# Fitting an antibody to a helical face of a PP2A regulatory subunit

How do you grip a surface that is both greasy and charged? On this regulatory B subunit of protein phosphatase 2A, from jawed vertebrates, the site is mostly helical, with aromatic and aliphatic side chains lying among lysines and carboxylates. A binder has to cover the nonpolar parts without burying charges unpaired.

The target sequence is: LPLCPYSPPHPTQVMFLGEMEEILDVIEPSQFVKIQEPLFKQVARCVSSPHFQVAERALYFWNNEYILSLIEDNCHTVLPAVFGTLYQVSKEHWNQTIVSLIYNVLKTFMEMNGKLFDELTASYKLEKQQEQQKAQERQELWQGLEELRLRRLQGTQGAKEAPLQRLTPQVATSGGQS

The starting antibody Fv is: VH: QVQLQESGPGLVKPSETLSLTCTVSGGSISNRYYRWGWIRQPPGKGLEWIGSIDSEGFTLYNPSLKSRVTISVDTSKNQFSLKMNSMTAADTAVYYCARQGHVYSGGGGSVFEHPLDYWGQGTLVTVSS VL: QSALTQPPSVSGAPGQRVAISCTGSSAINLSYVDVHWYQQLPRTAPKLLIYGDSKRPSGVPDRFSGSQSGTSASLVITGLQPEDEADYFCQSFSFYRESIVFGTGTKVTVL

A model of the two together, with the target as the first chain:
Amino acid sequence: LPLCPYSPPHPTQVMFLGEMEEILDVIEPSQFVKIQEPLFKQVARCVSSPHFQVAERALYFWNNEYILSLIEDNCHTVLPAVFGTLYQVSKEHWNQTIVSLIYNVLKTFMEMNGKLFDELTASYKLEKQQEQQKAQERQELWQGLEELRLRRLQGTQGAKEAPLQRLTPQVATSGGQS
Amino acid sequence: QVQLQESGPGLVKPSETLSLTCTVSGGSISNRYYRWGWIRQPPGKGLEWIGSIDSEGFTLYNPSLKSRVTISVDTSKNQFSLKMNSMTAADTAVYYCARQGHVYSGGGGSVFEHPLDYWGQGTLVTVSS
Amino acid sequence: QSALTQPPSVSGAPGQRVAISCTGSSAINLSYVDVHWYQQLPRTAPKLLIYGDSKRPSGVPDRFSGSQSGTSASLVITGLQPEDEADYFCQSFSFYRESIVFGTGTKVTVL
Repeated sequence: LPLCPYSPPHPTQVMFLGEMEEILDVIEPSQFVKIQEPLFKQVARCVSSPHFQVAERALYFWNNEYILSLIEDNCHTVLPAVFGTLYQVSKEHWNQTIVSLIYNVLKTFMEMNGKLFDELTASYKLEKQQEQQKAQERQELWQGLEELRLRRLQGTQGAKEAPLQRLTPQVATSGGQS
Repeated sequence: QVQLQESGPGLVKPSETLSLTCTVSGGSISNRYYRWGWIRQPPGKGLEWIGSIDSEGFTLYNPSLKSRVTISVDTSKNQFSLKMNSMTAADTAVYYCARQGHVYSGGGGSVFEHPLDYWGQGTLVTVSS
Repeated sequence: QSALTQPPSVSGAPGQRVAISCTGSSAINLSYVDVHWYQQLPRTAPKLLIYGDSKRPSGVPDRFSGSQSGTSASLVITGLQPEDEADYFCQSFSFYRESIVFGTGTKVTVL
């Protein structure tokens, strides 16, 4: 059963993460290898949880010395499984304690395997830049269609010819509303 | 539009404590998506970040200054403040307050990496006997 | 080292192109974090010029552009104007030290 995207209440999700840590505390390395990828993909989903207590509990796995040793021995599988989510949440999360906890995890990744960290960062940064460009192009298309619609309404009502407004590119939405 | 204004003494004696306040207008300091920072610039030199705080009181400080700096927020007055102990001549600088966040579309969460999008005009603080 | 390194000055004639580099140290991993740029006109507060490596705030002319590659970032001003004479600072964040870090600053002189 998935721990986080499944709909149990968040105190139950926190309990499941605690129980998983207890299992991992005694897991043999050969058994860890069999479950590591789906496990850490699920841990990553918990970091993305709208409930910050779930995200916080998921991030505390990185404080466990035995689990860290398992991750280090398997970093080429575990780090790619979680990196994209950690990158995204660190850039977007509202709760600054969660962002700081993610920074501690990222510091650990960099110390564990700096070459892999740099490769994942470059790959994910490129992917995000491409997604932002595509989103901006869609926004420009919709703004252009709206300007054309407004121009037709002015023309059909016999109004004076109005200059066509140039569509300006827009950046992605930023944080915070007031 | 958001505006920030520094206030406080322009002259501080060596070894005493600097106390500055930044008043925010045209926006709310209680918005959880923004952080509020202090930056200083010695005359003719570069910019040095002192620290920042959010509306919940979560602070980050420049490690080289942390032992003598306290930043606080007063949401009821829409203000945040800087106290810096044990001032020396090397602390003579223009002190700026600034907002950290994305202003250009709204939305989204806040991160420590966001740009400093609005700055106060700065206030010169001279440390001299 | 907790500063980003920039050349102390660059110059150009009106209409020319100038570029300002911003280089991180081992304590600042520019491959992970975004770079922002500020313009500081004489006797004024800094103003955000470029954010997120390459994005322009509303009101900033498109002759200002930013980029990031490897351990370095760059600000380019094309079509240099007399009003561009100012100090320019890059800025990033060290997640290792959890601190905002500014570049050493570059004075742009318009000849």

Antibody residues carry H: or L: for the heavy or light chain, and unprefixed residues belong to the target. Numbering is sequential along each chain, not a standard antibody scheme. All structures and outcomes here come from computation, not experiment.

## 1. H:R32N + H:Y104F

The complex bearing H:R32N + H:Y104F is likely far looser than with the starting design. H:Arg32 in CDR-H1 originally rests against Trp94, while H:Tyr104 in CDR-H3 has no consistent partner. The mutant cannot be placed reliably, so contacts cannot explain the loss or assign it to either mutation.

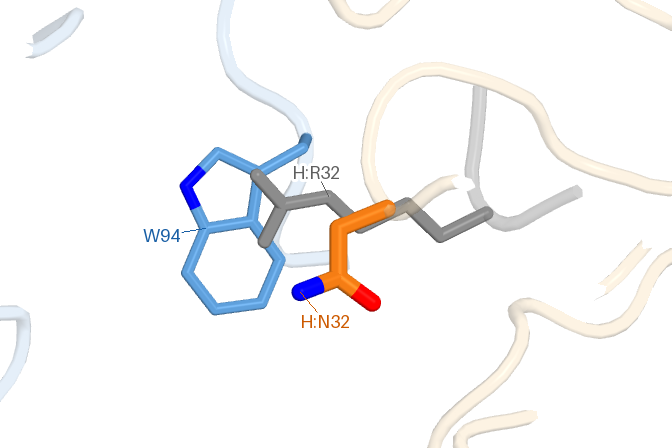
H:R32N near Trp94, with the old side chain gray, the new one orange and the target blue. Each close-up shows one of several predicted models, with close polar atoms joined by dashes; some don't hold up in repeat predictions, and the text doesn't count them.

## 2. H:G108T + L:Y32F + L:E98Q

For this variant, the interface is predicted to bind better, and it becomes the running best. Position L:32 in CDR-L1 gives up its hydroxyl and its hydrogen bond to Ser90. The ring leaves Tyr103 and reaches Phe83 and Phe117, staying against Tyr87, Leu106 and Thr121, a largely nonpolar pocket that plausibly suits phenylalanine.

In CDR-L3, L:Gln98 keeps the glutamate's hydrogen bond to Ser100, adds bonds to that residue's backbone and to Asn104, and touches Tyr103. An amide can donate as well as accept, which may help here. H:Thr108 only grazes Lys91. The antibody repositions, giving up contacts with Trp94 and Lys125, and no single mutation can claim the gain.

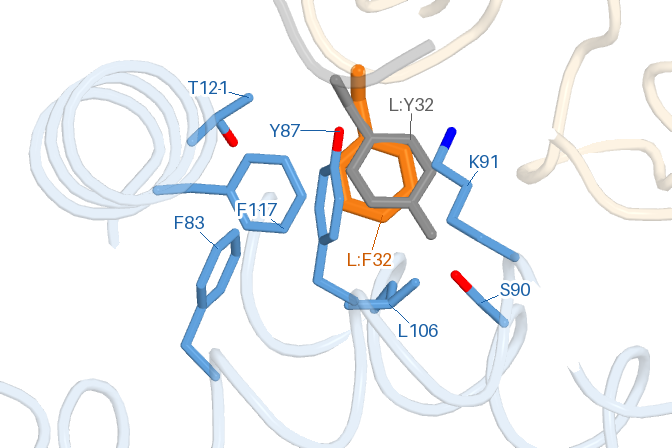
L:Y32F among Phe83, Tyr87, Ser90, Lys91, Leu106, Phe117 and Thr121.

## 3. H:S110Y + H:F112Q + H:P115H

With these CDR-H3 mutations, binding would probably be compromised. H:Ser110 hydrogen-bonds to Tyr103, whereas the tyrosine lies against Lys91 and Gln132. H:Phe112 covers Gln96, Val99 and Tyr103, but glutamine offers only a backbone hydrogen bond to Lys91. Position H:115 stays out of contact. Lost nonpolar cover is a possible cause, although the whole binder also moves.

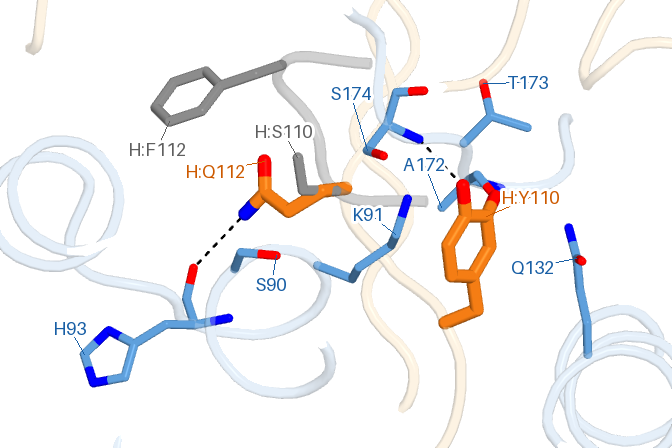
H:S110Y and H:F112Q near Lys91, His93 and Gln132, with the old binder overlaid on the new pose.

## 4. H:S110E

The complex bearing H:S110E is likely no different in strength from the running best. Glutamate trades serine's contacts with Lys91 and Tyr103 for a hydrogen bond to Gln132. As the binder resettles, H:His114 picks up a hydrogen bond to Tyr103, which may compensate.

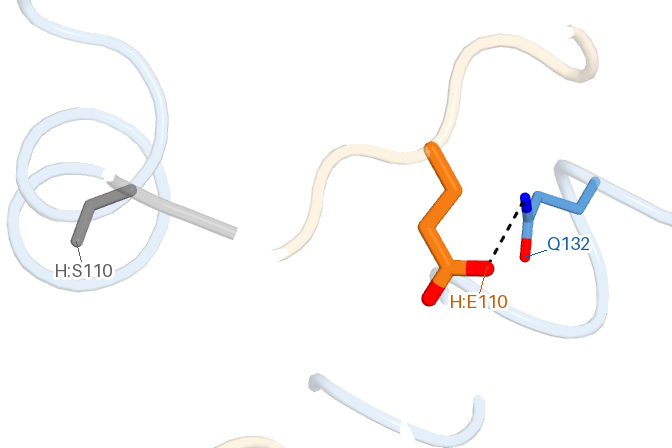
H:S110E beside Gln132, with the old binder overlaid on the new pose.

## 5. H:R99G + L:Y96R

This variant is predicted to bind about as well as the running best. Position H:99 has no regular target contact either way. L:Tyr96 lies across Lys107, Met110 and Glu111, and arginine still touches the first two while forming a salt bridge with Glu111. Its long side chain seems a fair substitute for the ring, but the pair brings no gain and is dropped.

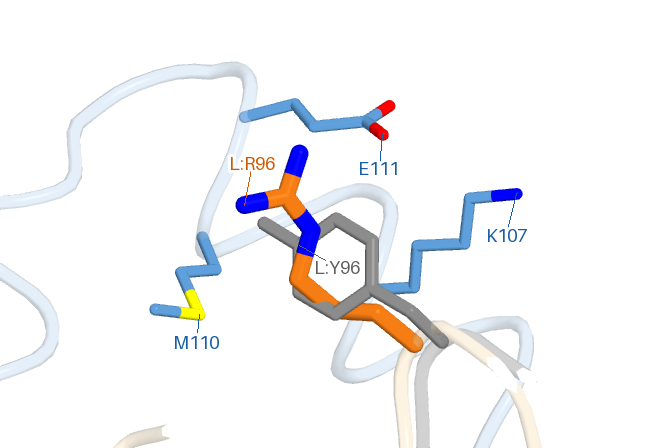
L:Y96R with Lys107, Met110 and Glu111.

## 6. H:Y104E + L:S31L

With H:Y104E + L:S31L, binding would probably be improved, and both are carried forward. L:Leu31 preserves serine's backbone hydrogen bond to Lys125 and adds packing against Asp118 and Thr121. H:Tyr104, by now touching Val171, Ala172 and Thr173 near the target's C-terminus, loses those contacts as glutamate. Leucine's extra surface is an appealing explanation, but the binder also reorients and neither mutation is tested alone.

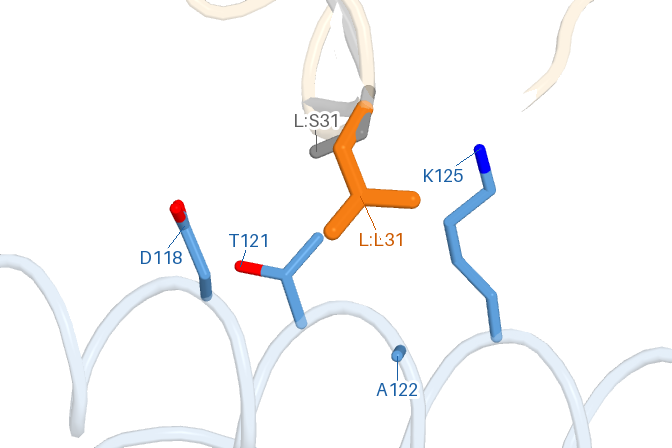
L:S31L beside Asp118, Thr121, Ala122 and Lys125.

## 7. H:G109L

The complex bearing H:G109L is likely about as tight as with the running best. Glycine and leucine both merely brush Lys91. Added hydrophobic bulk apparently earns nothing at this CDR-H3 position, where it finds little to cover.

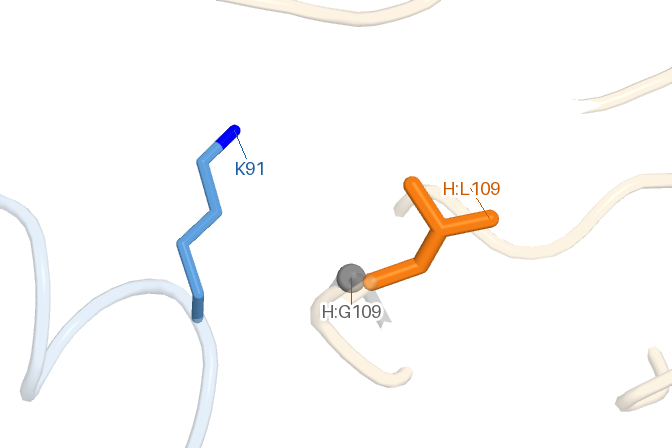
H:G109L near Lys91.

## 8. H:F58H + L:F32N + L:F93G

For this variant, the interface is predicted to bind far worse. The mutations remove phenylalanines that contact Gln96 and Thr97 (H:Phe58, in CDR-H2), fill the Phe83 pocket (L:Phe32) and lean against Tyr103 (L:Phe93, in CDR-L3). No dependable binding mode emerges. Losing so much nonpolar surface is a reasonable explanation, though the shares cannot be separated.

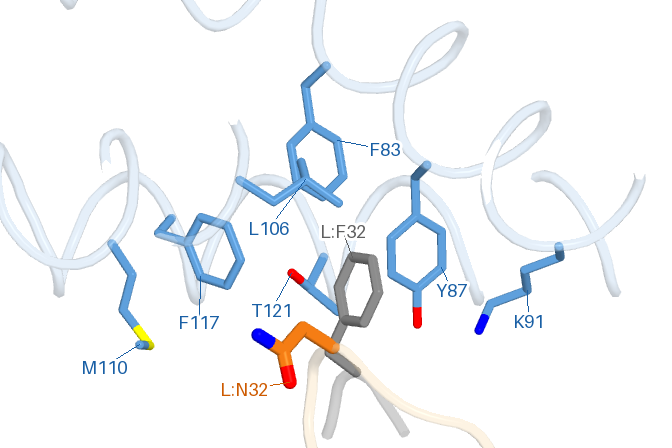
L:F32N with Phe83, Tyr87, Leu106, Phe117 and neighboring target residues.

## 9. L:F32Y + L:Y96F

If these swaps were made, binding would probably be compromised. The restored L:Tyr32 hydrogen-bonds to Asp118 and touches Met110, but no longer reaches Phe83 or Leu106. L:Phe96 touches Lys107 and Met110 but lacks the hydroxyl that bonded to Glu111. The pocket may prefer a plain ring, and Glu111 a hydrogen-bond donor, but either change could be responsible.

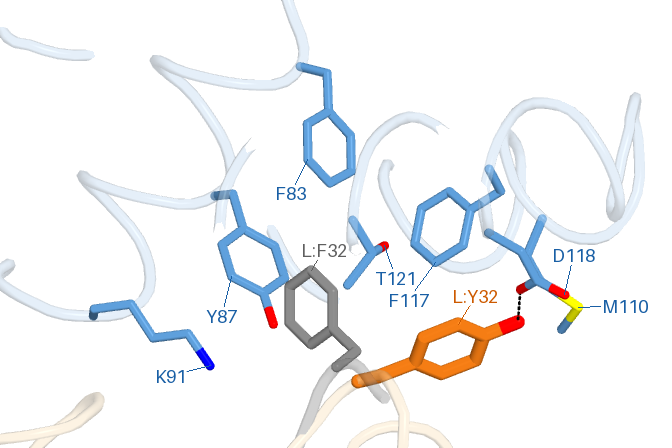
L:F32Y with Phe83, Tyr87, Met110, Phe117, Asp118 and Thr121.

## 10. L:V33E

The complex bearing L:V33E is likely tighter, making it the new running best. Valine at this CDR-L1 position hardly reaches Lys91, whereas glutamate forms a salt bridge with it. Because the mutation is made alone, the credit is clear. The charge pairing seems to outweigh the heavy chain contacts lost with Lys91, Gln96 and Thr97.

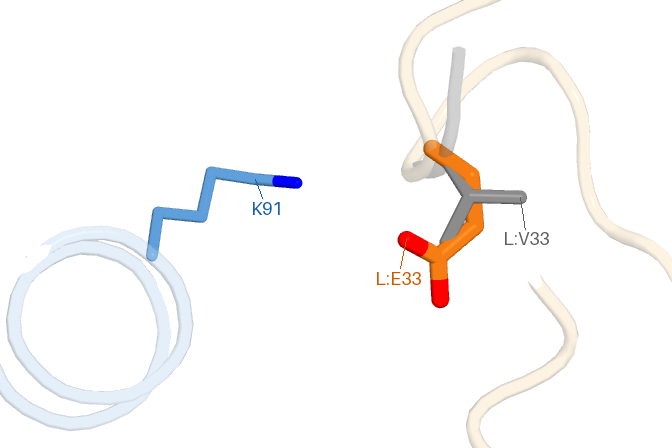
L:V33E beside Lys91.

## 11. H:R32K

For the H:R32K variant, the interface is expected to bind no differently. H:Arg32 no longer has a lasting contact with Trp94, and lysine finds no partner either. Keeping the positive charge at a position off the interface appears harmless.

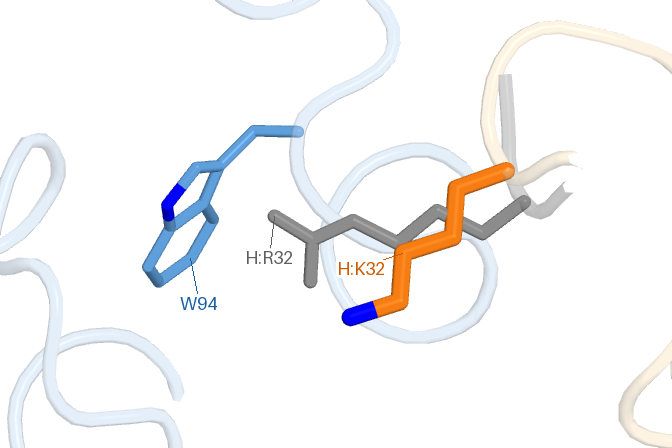
H:R32K with Trp94.

## 12. H:R35Q + H:S110E + L:F95L

With these mutations, binding would probably be weakened. L:Phe95 in CDR-L3 spans Tyr103, Leu106, Lys107, Met110 and Phe117, while leucine retains only Tyr103. Neighboring L:Tyr96 also loses its hydrogen bond to Glu111.

H:Gln35 touches Gln96 just as arginine did. H:Glu110 skims Gln132, abandoning serine's current contacts with His93, Val99 and Tyr103. Since H:S110E was neutral in an earlier background, suspicion falls mainly on the lost ring.

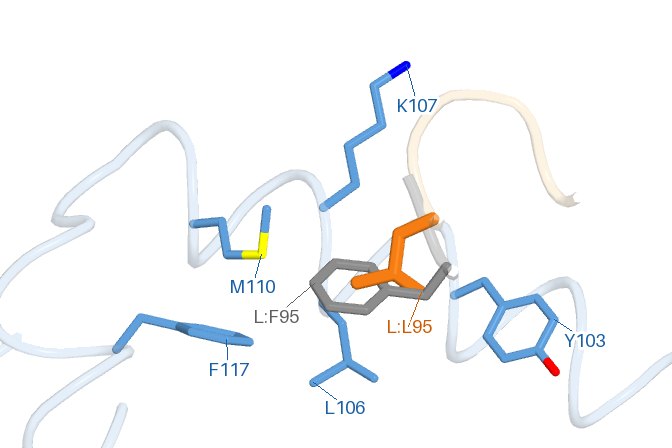
L:F95L with Tyr103, Leu106, Lys107, Met110 and Phe117.

## 13. H:S110V + L:F95L

The complex bearing H:S110V + L:F95L is likely looser than with the running best. Valine lacks serine's hydroxyl and makes no sustained contact. L:Leu95 reaches Tyr103 and Leu106 but misses Lys107, Met110 and Phe117. The binder moves, and L:Tyr96 loses both Met110 and its bond to Glu111, echoing the previous candidate.

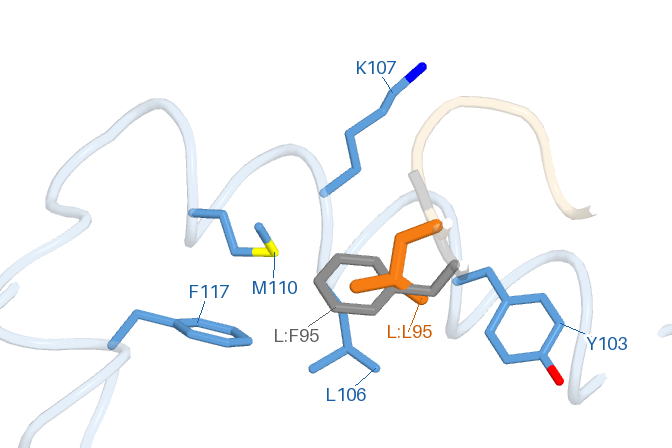
L:F95L beside Tyr103, Leu106, Lys107, Met110 and Phe117.

## 14. H:H102K + H:E113D

For this CDR-H3 variant, predicted binding is about the same, so the running best stands. Position H:102 stays clear of the target, and H:Asp113 keeps glutamate's salt bridge to Lys91. The charge seems to matter more than side-chain length. Renewed H:Phe112 contacts with Val99 and Tyr103 bring no evident benefit.

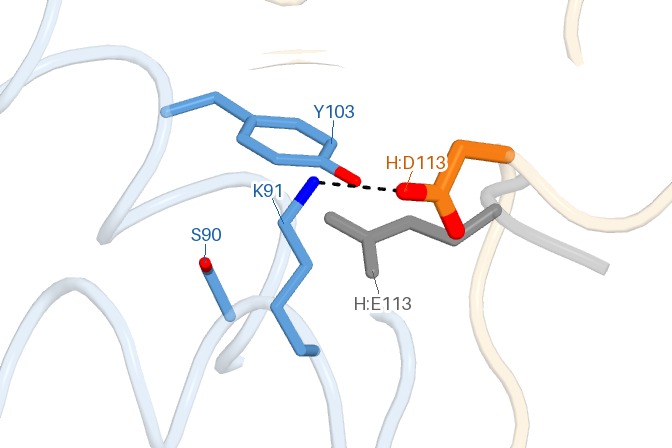
H:E113D with Ser90, Lys91 and Tyr103.

## 15. H:R32K + L:F93I

If H:R32K + L:F93I were made, binding would probably be severely compromised. The model finds no trustworthy placement, so there are no new contacts to inspect. H:R32K alone was neutral on this same design, which points to the removal of the L:Phe93 ring from Tyr103.

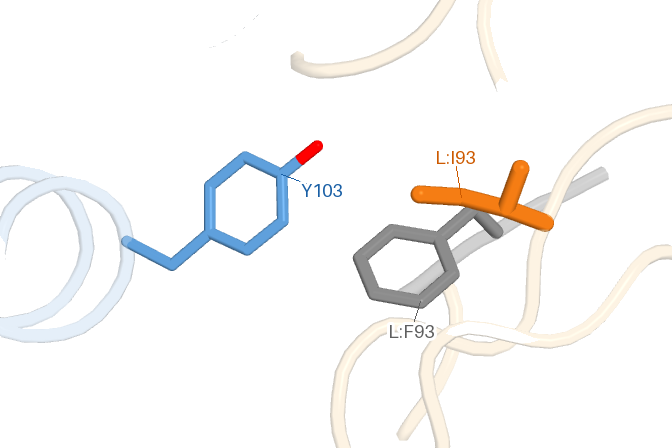
L:F93I near Tyr103.

## 16. H:E56N + L:F95L

The complex bearing H:E56N + L:F95L is likely looser than with the running best. Position H:56 in CDR-H2 engages nothing before or after. L:Leu95 touches Tyr103, Leu106 and Met110, but not Lys107 or Phe117, and the L:Tyr96 bond to Glu111 disappears again. Although never tested alone, leucine accompanies a predicted loss in every combination, suggesting it is too small for this patch.

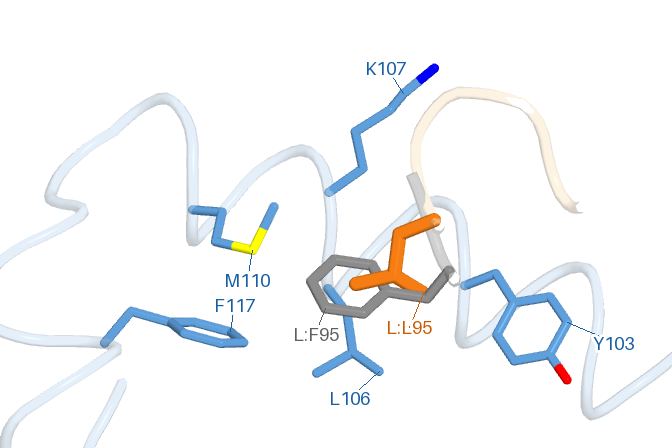
L:F95L among Tyr103, Leu106, Lys107, Met110 and Phe117.

## 17. L:F93I

For the L:F93I variant, the interface is predicted to bind far worse, and here the mutation acts alone. Isoleucine makes only glancing contact with Tyr103, and L:Gln98 loses its hydrogen bond to Asn104. Hydrophobicity is apparently not enough: a flat ring may both cover Tyr103 and hold CDR-L3 in shape.

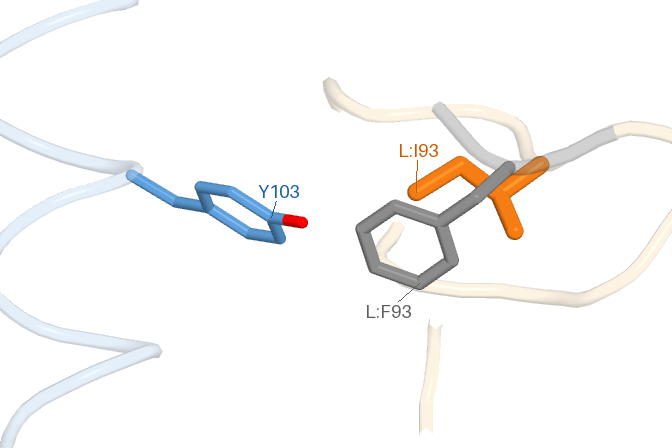
L:F93I beside Tyr103.

## What this target wants

The best design is candidate 10, carrying H:Y104E + H:G108T + L:S31L + L:Y32F + L:V33E + L:E98Q. It is predicted to bind far better than the start, with a confidently modelled interface.

Its sequence is: VH: QVQLQESGPGLVKPSETLSLTCTVSGGSISNRYYRWGWIRQPPGKGLEWIGSIDSEGFTLYNPSLKSRVTISVDTSKNQFSLKMNSMTAADTAVYYCARQGHVESGGTGSVFEHPLDYWGQGTLVTVSS VL: QSALTQPPSVSGAPGQRVAISCTGSSAINLLFEDVHWYQQLPRTAPKLLIYGDSKRPSGVPDRFSGSQSGTSASLVITGLQPEDEADYFCQSFSFYRQSIVFGTGTKVTVL

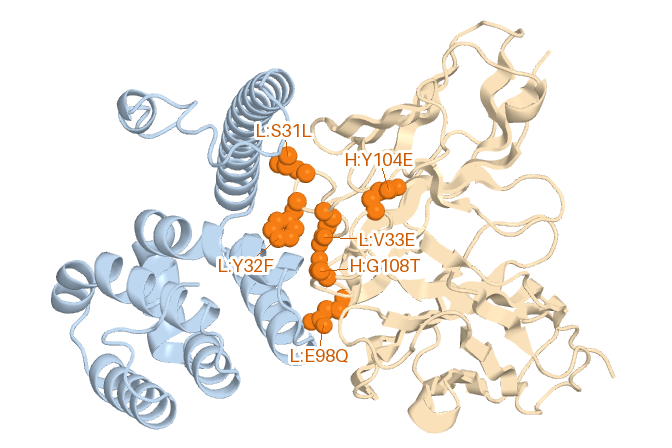
The final complex, with the target pale blue, the binder pale orange and side chains that differ from the start as orange spheres.

The predictions favor an aromatic core on the light chain: L:Phe93 against Tyr103, L:Phe95 across the patch from Tyr103 to Phe117, and L:Phe32 in the pocket of Phe83, Tyr87 and Leu106. The evidence is cleanest for L:Phe93, as the others change only in combinations.

Around that core, they favor matched polar partners. Lys91 takes carboxylates from L:Glu33 and from glutamate or aspartate at H:113. Glu111 suits tyrosine or arginine at L:96. The best design also sets an amide at L:98 against Ser100 and Asn104, and leucine at L:31 against Asp118 and Thr121. H:Arg35 and H:Phe58 touch Gln96, while position H:110 tolerates serine or glutamate.

The predictions argue against replacing the core rings with aliphatic or small polar side chains, and more tentatively against a hydroxyl at L:32 or the loss of one at L:96. They show little reward for changing positions such as H:102 and H:109, which scarcely meet the target.